The surface that the binder covers is a mostly greasy patch with charges along its rim. It is built from neighboring strands, a short stretch of helix and the loop leading into the tail of the chain. The target is a MoaD/ThiS family protein from Candidatus Methanosuratincola sp., a member of a family of small sulfur-carrier proteins, and the binder is a nanobody. The structures and the binding outcomes below are all computational predictions, not laboratory measurements.

Target sequence: MKVRVTYMAVLRGVSEIPEREIEFNGSTLGDLVEFLRATEPAALKSRMFDESSRMRADIVVFINDADSMLTGGMAAPLKDGDEVVFLPSVHGG

Starting binder sequence: QVQLVESGGGLVQAGGSLRLSCAASGSISHIYSMGWYRQAPGKQRELVAAIISGRILYYADSVKGRFTLSRDNAKNTVYLQMNSLKPEDTAVYYCNVDTDGEYWGQGTQVTVSS

The predicted pose of the binder on its target:
């Protein structure tokens, strides 16, 4: 499936292409996050994932402008053409 | 180049209200987000409220229901209405604009006395 991924705040600053279409095999936010863990550059991964390779708890995710926690968190379903925004709520600068 | 002018901070008693404003000027291209961070001594700078992609309103859990972010698009200005203030809201509040780069105000002190 294909979704549009947007990185915001500090993630945007360390991303080579902070807004792009991502094609991956899966149907949930968790599947997308696993794909990004495997494919993104080290600079982005260090800001997005903790030492246990889990997405950092202070990252808020929006699916089509709605907080993903309202639709299942990592189990939240995705569809082709969905817009997924990653927003860290803590700034390390 | 983008310049941010902040105003509205100060000293207030617990339960009181303040309104922060931040006006952005200069060579402003596409705005990805506008909003407010805050930093208390010894803590990380945390996002308080933001308008993202011109439509998504984010609020930190600690301020939901008490703070309201609004924007005047004609003036490229954001406002943070801060009601029911608590001593834990004491911090330096920084305006932040993410456009062709990340820009910050100099910060405005908010002090909430008990």
């Amino acid at each position: 499936m294909k979704v549009r991924v947007t990185y915001m705040a500090v993630l945007r600053g360390v991303s080579e292409i902070p807004e792009r279409e991502i094609e991956f095999n899966g149907s949930t936010l968790g599947d997308l996050v696993e794909f990004l863990r495997a494919t993104e550059p080290a600079a982005l991964k260090s800001r997005m994932f903790d030492e246990s390779s889990r997405m950092r708890a202070d990252i808020v995710v929006f699916i089509n402008d709605a907080d993903s926690m309202l639709t299942g968190g990592m189990a939240a379903p995705l569809k082709d053409g969905d817009e997924v925004v990653f927003l860290p709520s803590v700034h390390g600068g | 180049q983008v310049q941010l002018v902040e105003s509205g901070g100060g000293l207030v008693q617990a339960g009181g209200s303040l309104r922060l404003s931040c006006a952005a000027s200069g060579s402003i291209s596409h705005i990805y987000s506008m909003g407010w961070y805050r930093q208390a001594p010894g803590k990380q700078r945390e996002l308080v409220a933001a308008i993202i992609s011109g439509r998504i309103l984010y609020y930190a859990d600690s301020v939901k229901g008490r703070f309201t972010l609004s924007r005047d698009n004609a003036k490229n200005t954001v406002y943070l209405q801060m009601n029911s203030l608590k001593p834990e809201d004491t911090a330096v509040y920084y305006c932040n604009v993410d456009t062709d780069g990340e820009y910050w105000g100099q910060g405005t002190q908010v002090t909430v006395s008990s």

Residues are counted straight along each chain as shown, not by an antibody numbering scheme.

In the starting design, three parts of the nanobody share the work. Its framework grips the target's tail loop: Leu47 sits against the target's Leu87 and Ser89 and pairs backbone to backbone with Ser89, while Arg45 pairs the same way with the target's His91. The binder's Tyr37 and Trp104 also rest on His91, Gln44 lies on Val90, and Glu102 hydrogen-bonds to His91. In CDR2, Ile52, Ile56 and Tyr58 cover the greasy center, formed by the target's Met8, Phe62 and Leu87, and Arg55 forms salt bridges with the target's Asp65 and Glu83. At the other edge, Tyr32 in CDR1 lies on the target's Arg12, which also pairs with Asp98 in CDR3.

The first mutant carries one mutation, Arg55Tyr in CDR2, and it ranks about level with the starting design, which stays the current lead. The old arginine bridges the target's Asp65 and Glu83. The new tyrosine gives up both charge pairs but lies against the target's Asn64 and Asp65 and hydrogen-bonds to Glu83. A plausible reading is that polar and ring contacts make up for the lost charge.

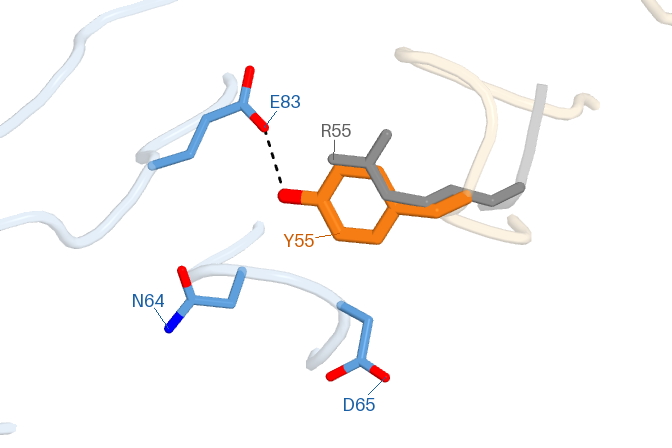
Arg55Tyr, with the old side chain in gray, the new one in orange and the target's Asn64, Asp65 and Glu83 in blue. Only one of the repeated predictions is pictured each time, with dashes for its possible hydrogen bonds; the text goes by what most predictions agree on, which may be fewer bonds.

The next mutant combines Tyr32Trp in CDR1 with Ile52Leu and Ile56Arg in CDR2. It ranks worse, so the lead is unchanged. In the lead, Tyr32 covers the target's Arg12, Ile52 touches Met8 and Leu87, and Ile56 sits on Phe62 and Asp65. The model cannot place the mutant's side chains with confidence, so no new contacts can be read. One likely problem is Ile56Arg, which puts a charge where a greasy side chain met Phe62, but the three mutations are not separated.

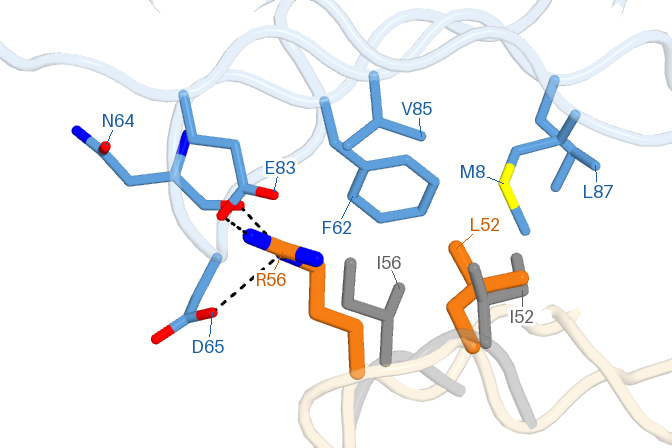
Ile56Arg and Ile52Leu, drawn with the target's Met8, Phe62, Asn64, Asp65, Glu83, Val85 and Leu87.

Tyr32Trp returns in another mutant, this time with Ile56Met. This pair, too, is predicted to weaken binding, and the starting design remains the lead. Methionine is greasy like isoleucine, so added charge cannot be the complaint at position 56 here. The modelled placement is again too uncertain to show what replaces the old contacts with the target's Arg12, Phe62 and Asp65, and the result has no clear explanation.

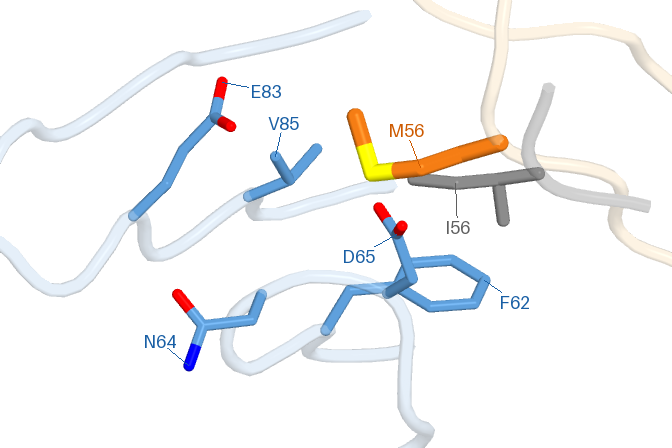
Ile56Met, drawn with the target's Phe62, Asn64, Asp65, Glu83 and Val85.

Ser53Leu in CDR2 and Gly101Thr in CDR3 are tried together, and the mutant ranks far better; it becomes the current lead. Ser53 has no steady contact with the target, whereas Leu53 settles on the target's Met8 and Val85. Thr101 touches nothing steadily, just like the glycine before it, and the salt bridge from the binder's Asp98 to the target's Arg12 disappears. The gain probably owes something to leucine burying greasy surface, though the pair is never split.

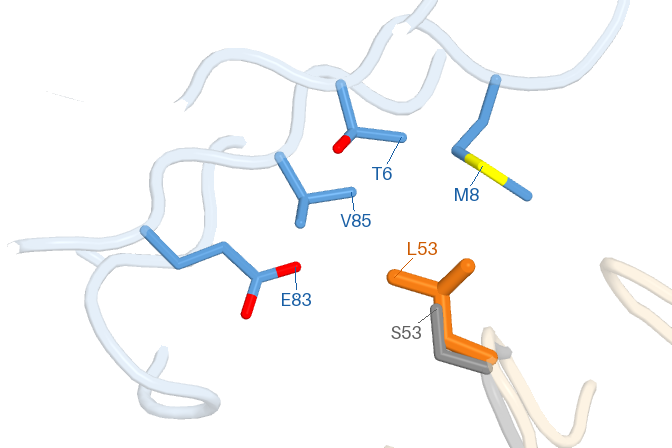
Ser53Leu, drawn with the target's Thr6, Met8, Glu83 and Val85.

From this lead, one mutant takes Leu53Ser, Arg55His and Ile56Phe, all in CDR2. It ranks far worse and is dropped. Leu53Ser removes the greasy side chain that meets the target's Met8 and Val85, Arg55His replaces the partner of Asp65 and Glu83, and Ile56Phe puts a bulky ring where isoleucine met Phe62 and Asp65. None of the three new side chains has a trustworthy modelled position, so the blame cannot be divided among them.

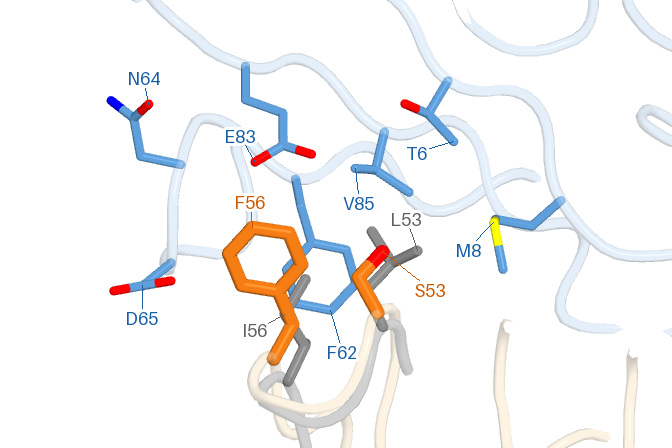
Ile56Phe and Leu53Ser, drawn with the target's Thr6, Met8, Phe62, Asn64, Asp65, Glu83 and Val85.

Tyr32Arg joins Arg55Tyr in the next mutant, which comes out level with the current lead and does not replace it. Arg32 still lies on the target's Arg12, an uneasy neighbor of like charge, but it also forms a salt bridge with the target's Glu19. Tyr55 meets Asn64, Asp65 and Glu83, as it did in the first mutant. Meanwhile the binder's Leu53 loses its hold on Met8 and Val85, and Ile56 exchanges Asp65 for Val85. Gains and losses may simply cancel.

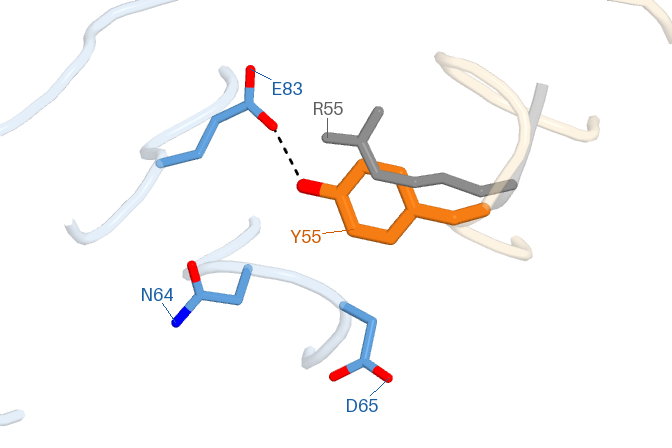
Arg55Tyr in the mutant that also carries Tyr32Arg, drawn with the target's Asn64, Asp65 and Glu83.

Tyr32Arg is also paired with Ser33Ala, its neighbor in CDR1, and this mutant ranks worse than the lead, which stands. Here Arg32 lies on the target's Arg12 without the salt bridge to Glu19, so the like charges may go uncompensated. Position 33 only grazes the target's Met8, whether serine or alanine, and Leu53 loses its contact with Val85.

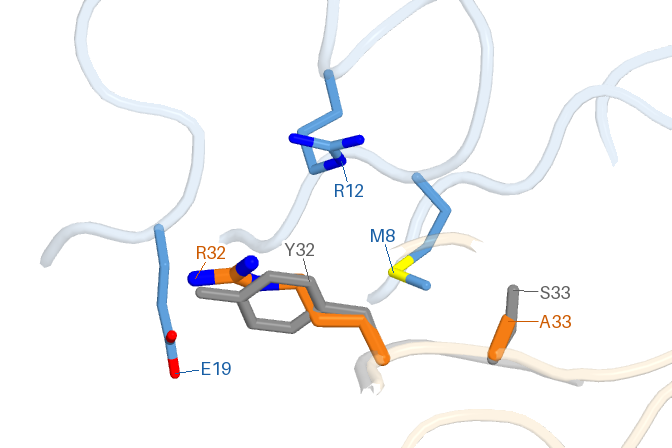
Tyr32Arg and Ser33Ala, drawn with the target's Met8, Arg12 and Glu19.

Another mutant carries Tyr32Thr in CDR1 and Tyr58His in CDR2. It is predicted to weaken binding and is not kept. Thr32 leaves the target's Arg12 and touches Met8 instead, while the binder's Asp100 picks up a salt bridge with Arg12. His58 still covers the target's Val60 and Phe62 but no longer reaches Leu87. Both replacements are smaller than tyrosine, which may leave the surface less well covered.

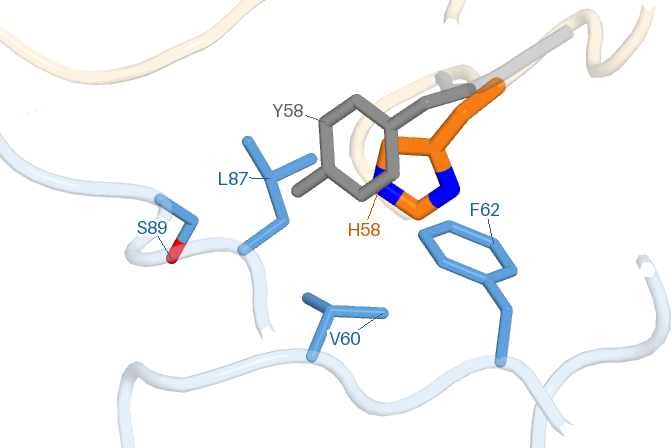
Tyr58His, drawn with the target's Val60, Phe62, Leu87 and Ser89.

Asp98Glu, a single mutation in CDR3, leaves the ranking about where it was, and the lead does not change. Both side chains hydrogen-bond to the backbone of the target's Ala9. The glutamate, one carbon longer, also lies along the target's Arg12 and forms a salt bridge with it. The opposite charges suit each other, yet the extra contact brings no clear predicted gain by itself.

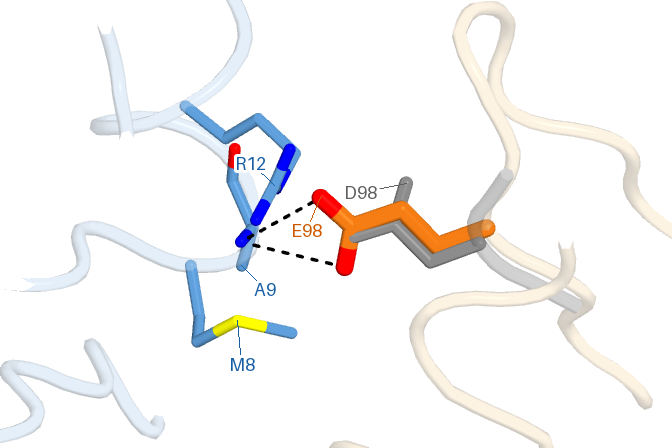
Asp98Glu, drawn with the target's Met8, Ala9 and Arg12.

Ile56Arg is tried again, now with Thr99Pro in CDR3, and the mutant ranks far worse; the lead holds. Ile56 rests on the target's Phe62 and Asp65, while Thr99 scarcely meets Arg12. Neither replacement can be placed confidently. Proline stiffens a loop and arginine brings charge to a greasy contact, so either could be responsible.

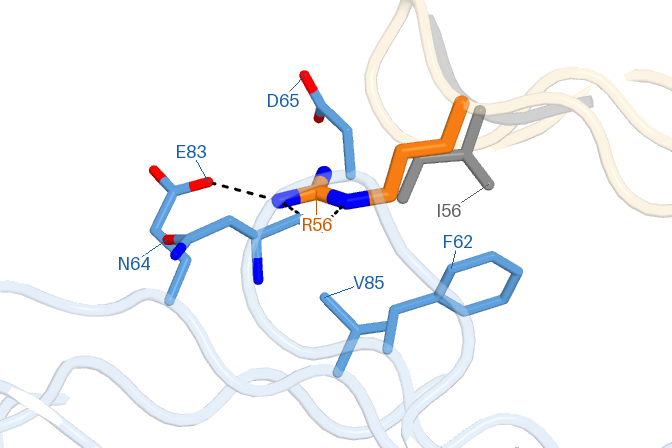
Ile56Arg, drawn with the target's Phe62, Asn64, Asp65, Glu83 and Val85.

A triple mutant brings together Tyr32Arg in CDR1, Ile52Val in CDR2 and Asp98Glu in CDR3. It ranks better and becomes the current lead. Arg32 now hydrogen-bonds to the backbone of the target's Tyr7, touches Met8 and Arg12, and bridges to Glu19. Glu98 keeps its bond to Ala9 and adds the salt bridge with Arg12, to which the backbone of the binder's Asp100 also hydrogen-bonds. Val52, slightly smaller, keeps Met8 but lets go of Leu87. The acids near both arginines may offset their like charge, but the gain belongs to the set.

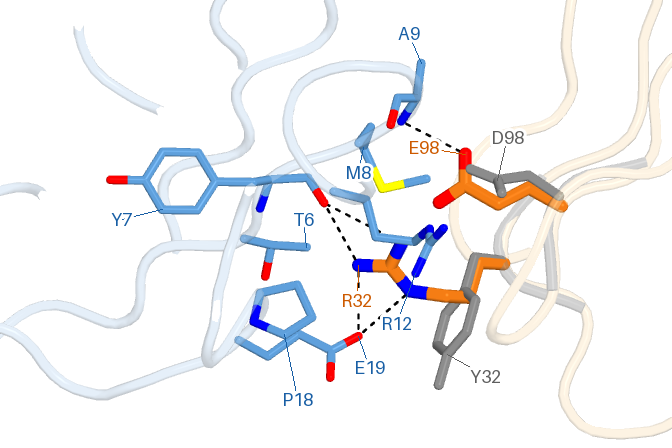
Tyr32Arg and Asp98Glu, drawn with the target's Thr6, Tyr7, Met8, Ala9, Arg12, Pro18 and Glu19.

On this lead, Leu53Val and Ile56Phe are made together in CDR2. The mutant ranks far worse and is set aside. Leu53 had covered the target's Thr6, Met8 and Val85, and Ile56 had covered Phe62 and Asp65. Both new side chains are greasy, so a change of size or shape is the likelier trouble, but neither has a reliable modelled position.

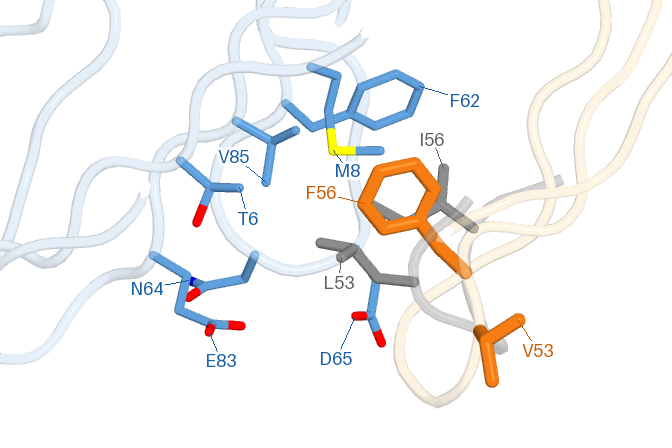
Ile56Phe and Leu53Val, drawn with the target's Thr6, Met8, Phe62, Asn64, Asp65, Glu83 and Val85.

Tyr58Ile stands alone in its mutant, and it is predicted to weaken binding by a large margin, so the lead is kept. Oddly, Ile58 still covers the target's Val60, Phe62 and Leu87. The losses show up elsewhere: the binder's Arg32 drops Tyr7 and Met8, and Leu47 drops Leu87. Isoleucine lacks tyrosine's ring and hydroxyl, which may matter here, though the contacts at position 58 itself do not show how.

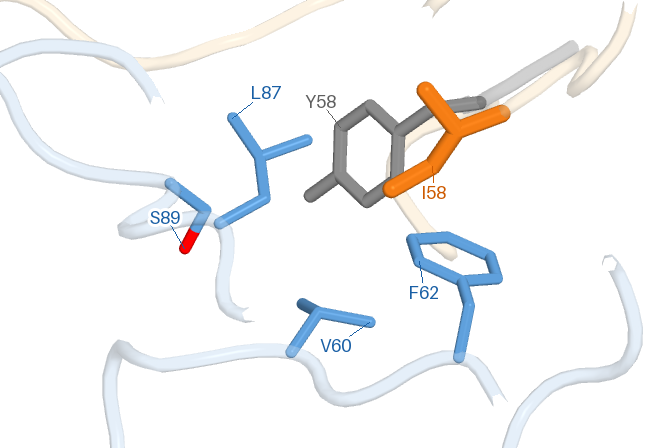
Tyr58Ile, drawn with the target's Val60, Phe62, Leu87 and Ser89.

Leu53Trp and Arg55Lys in CDR2 are combined with Asp100Ser in CDR3, and this mutant ranks worse than the lead, which remains. Trp53 leaves the target's Met8 and Val85 for Glu19 and a hydrogen bond to Glu83, keeping only Thr6. Lys55 holds its salt bridge with Glu83 but loses Asp65. Ser100 keeps the backbone hydrogen bond to Arg12. Tryptophan may be too large to settle where leucine did, though the mutations are not tested apart.

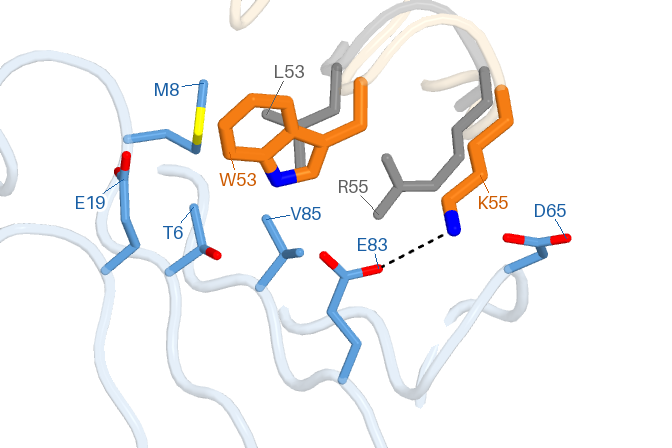
Leu53Trp and Arg55Lys, drawn with the target's Thr6, Met8, Glu19, Asp65, Glu83 and Val85.

Arg32Gly in CDR1 and Ile56Val in CDR2 make up another mutant. It ranks far worse, and the lead stays in place. Gly32 has no side chain to reach the target's Tyr7, Arg12 or Glu19, and it only brushes Met8. Val56 keeps Ile56's contacts with Phe62 and Asp65, while the backbone bond from the binder's Asp100 to Arg12 is lost. The contacts point toward the glycine, but the pair leaves that unproven.

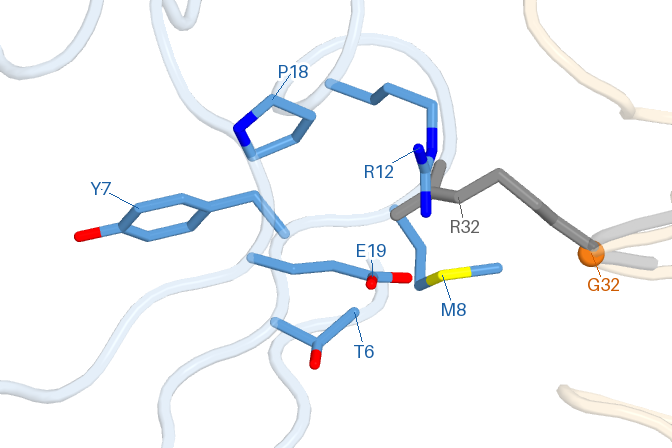
Arg32Gly, drawn with the target's Thr6, Tyr7, Met8, Arg12, Pro18 and Glu19.

Arg55Tyr is now made by itself on the current lead. The mutant ranks better and takes over as lead. As before, the salt bridges to the target's Asp65 and Glu83 give way to contact with Asn64 and Asp65 and a hydrogen bond to Glu83. The binder's Ile56 shifts off Asp65 and onto Asn64 and Val85. The same mutation made no clear difference earlier, alone on the starting design or beside Tyr32Arg, so its value seems to depend on its surroundings; the contacts do not settle why.

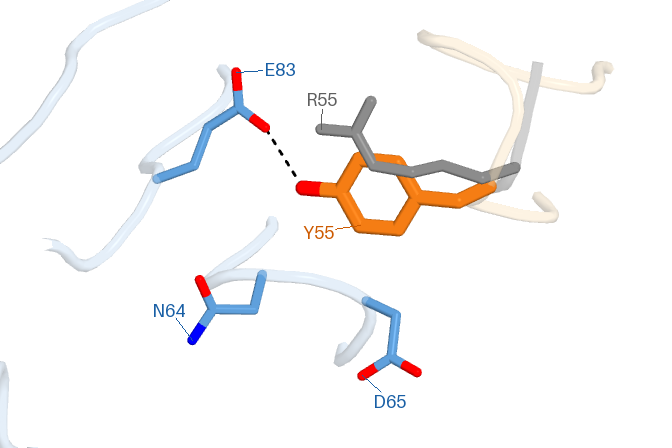
Arg55Tyr on the lead that carries Arg32, Val52 and Glu98, drawn with the target's Asn64, Asp65 and Glu83.

That mutant is the best design overall. It ranks far better than the starting design, its predicted interface is confident, and it differs by Tyr32Arg, Ile52Val, Ser53Leu, Arg55Tyr, Asp98Glu and Gly101Thr.

Best binder sequence: QVQLVESGGGLVQAGGSLRLSCAASGSISHIRSMGWYRQAPGKQRELVAAIVLGYILYYADSVKGRFTLSRDNAKNTVYLQMNSLKPEDTAVYYCNVETDTEYWGQGTQVTVSS

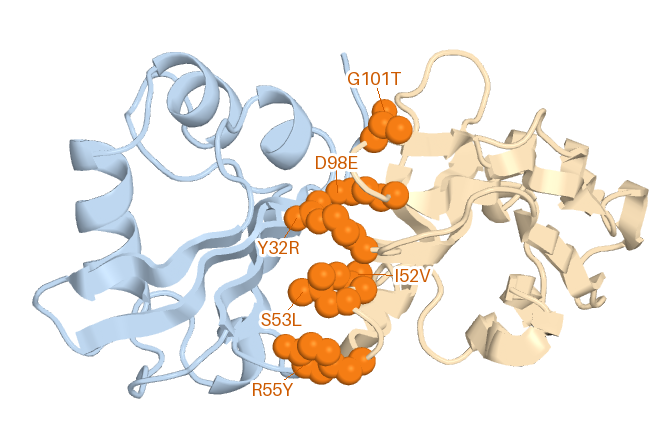
The whole complex, with the target in pale blue, the binder in pale orange and the side chains that differ from the start as orange spheres.

What does this target want from a binder? The predictions favor a greasy, well-fitted CDR2 over the target's central patch. Position 53 wants leucine: it arrives with a large gain, and mutants with serine, valine or tryptophan there all rank lower, though always alongside other changes. Position 56 is best left as isoleucine; arginine, methionine, phenylalanine and valine all appear in losing mutants, but never alone. Position 58 wants tyrosine, since isoleucine by itself is costly and histidine fares poorly in company. Position 55 accepts arginine or tyrosine, with tyrosine ahead only in the later setting.

Around the target's Arg12, the predictions favor balanced charge. Glutamate at position 98 is neutral alone and part of a winning set. Arginine at position 32 does well in that set, where it reaches the target's Glu19, but its record elsewhere is mixed, so it should not be copied without its partners. The framework contacts with the target's tail, from Tyr37, Gln44, Arg45, Leu47 and Trp104, persist in the best design; they are never mutated, so keeping them is the cautious choice, not a tested rule. Above all, the predictions advise against putting charge or ill-fitting bulk into the greasy center, and against stripping position 32 of its side chain.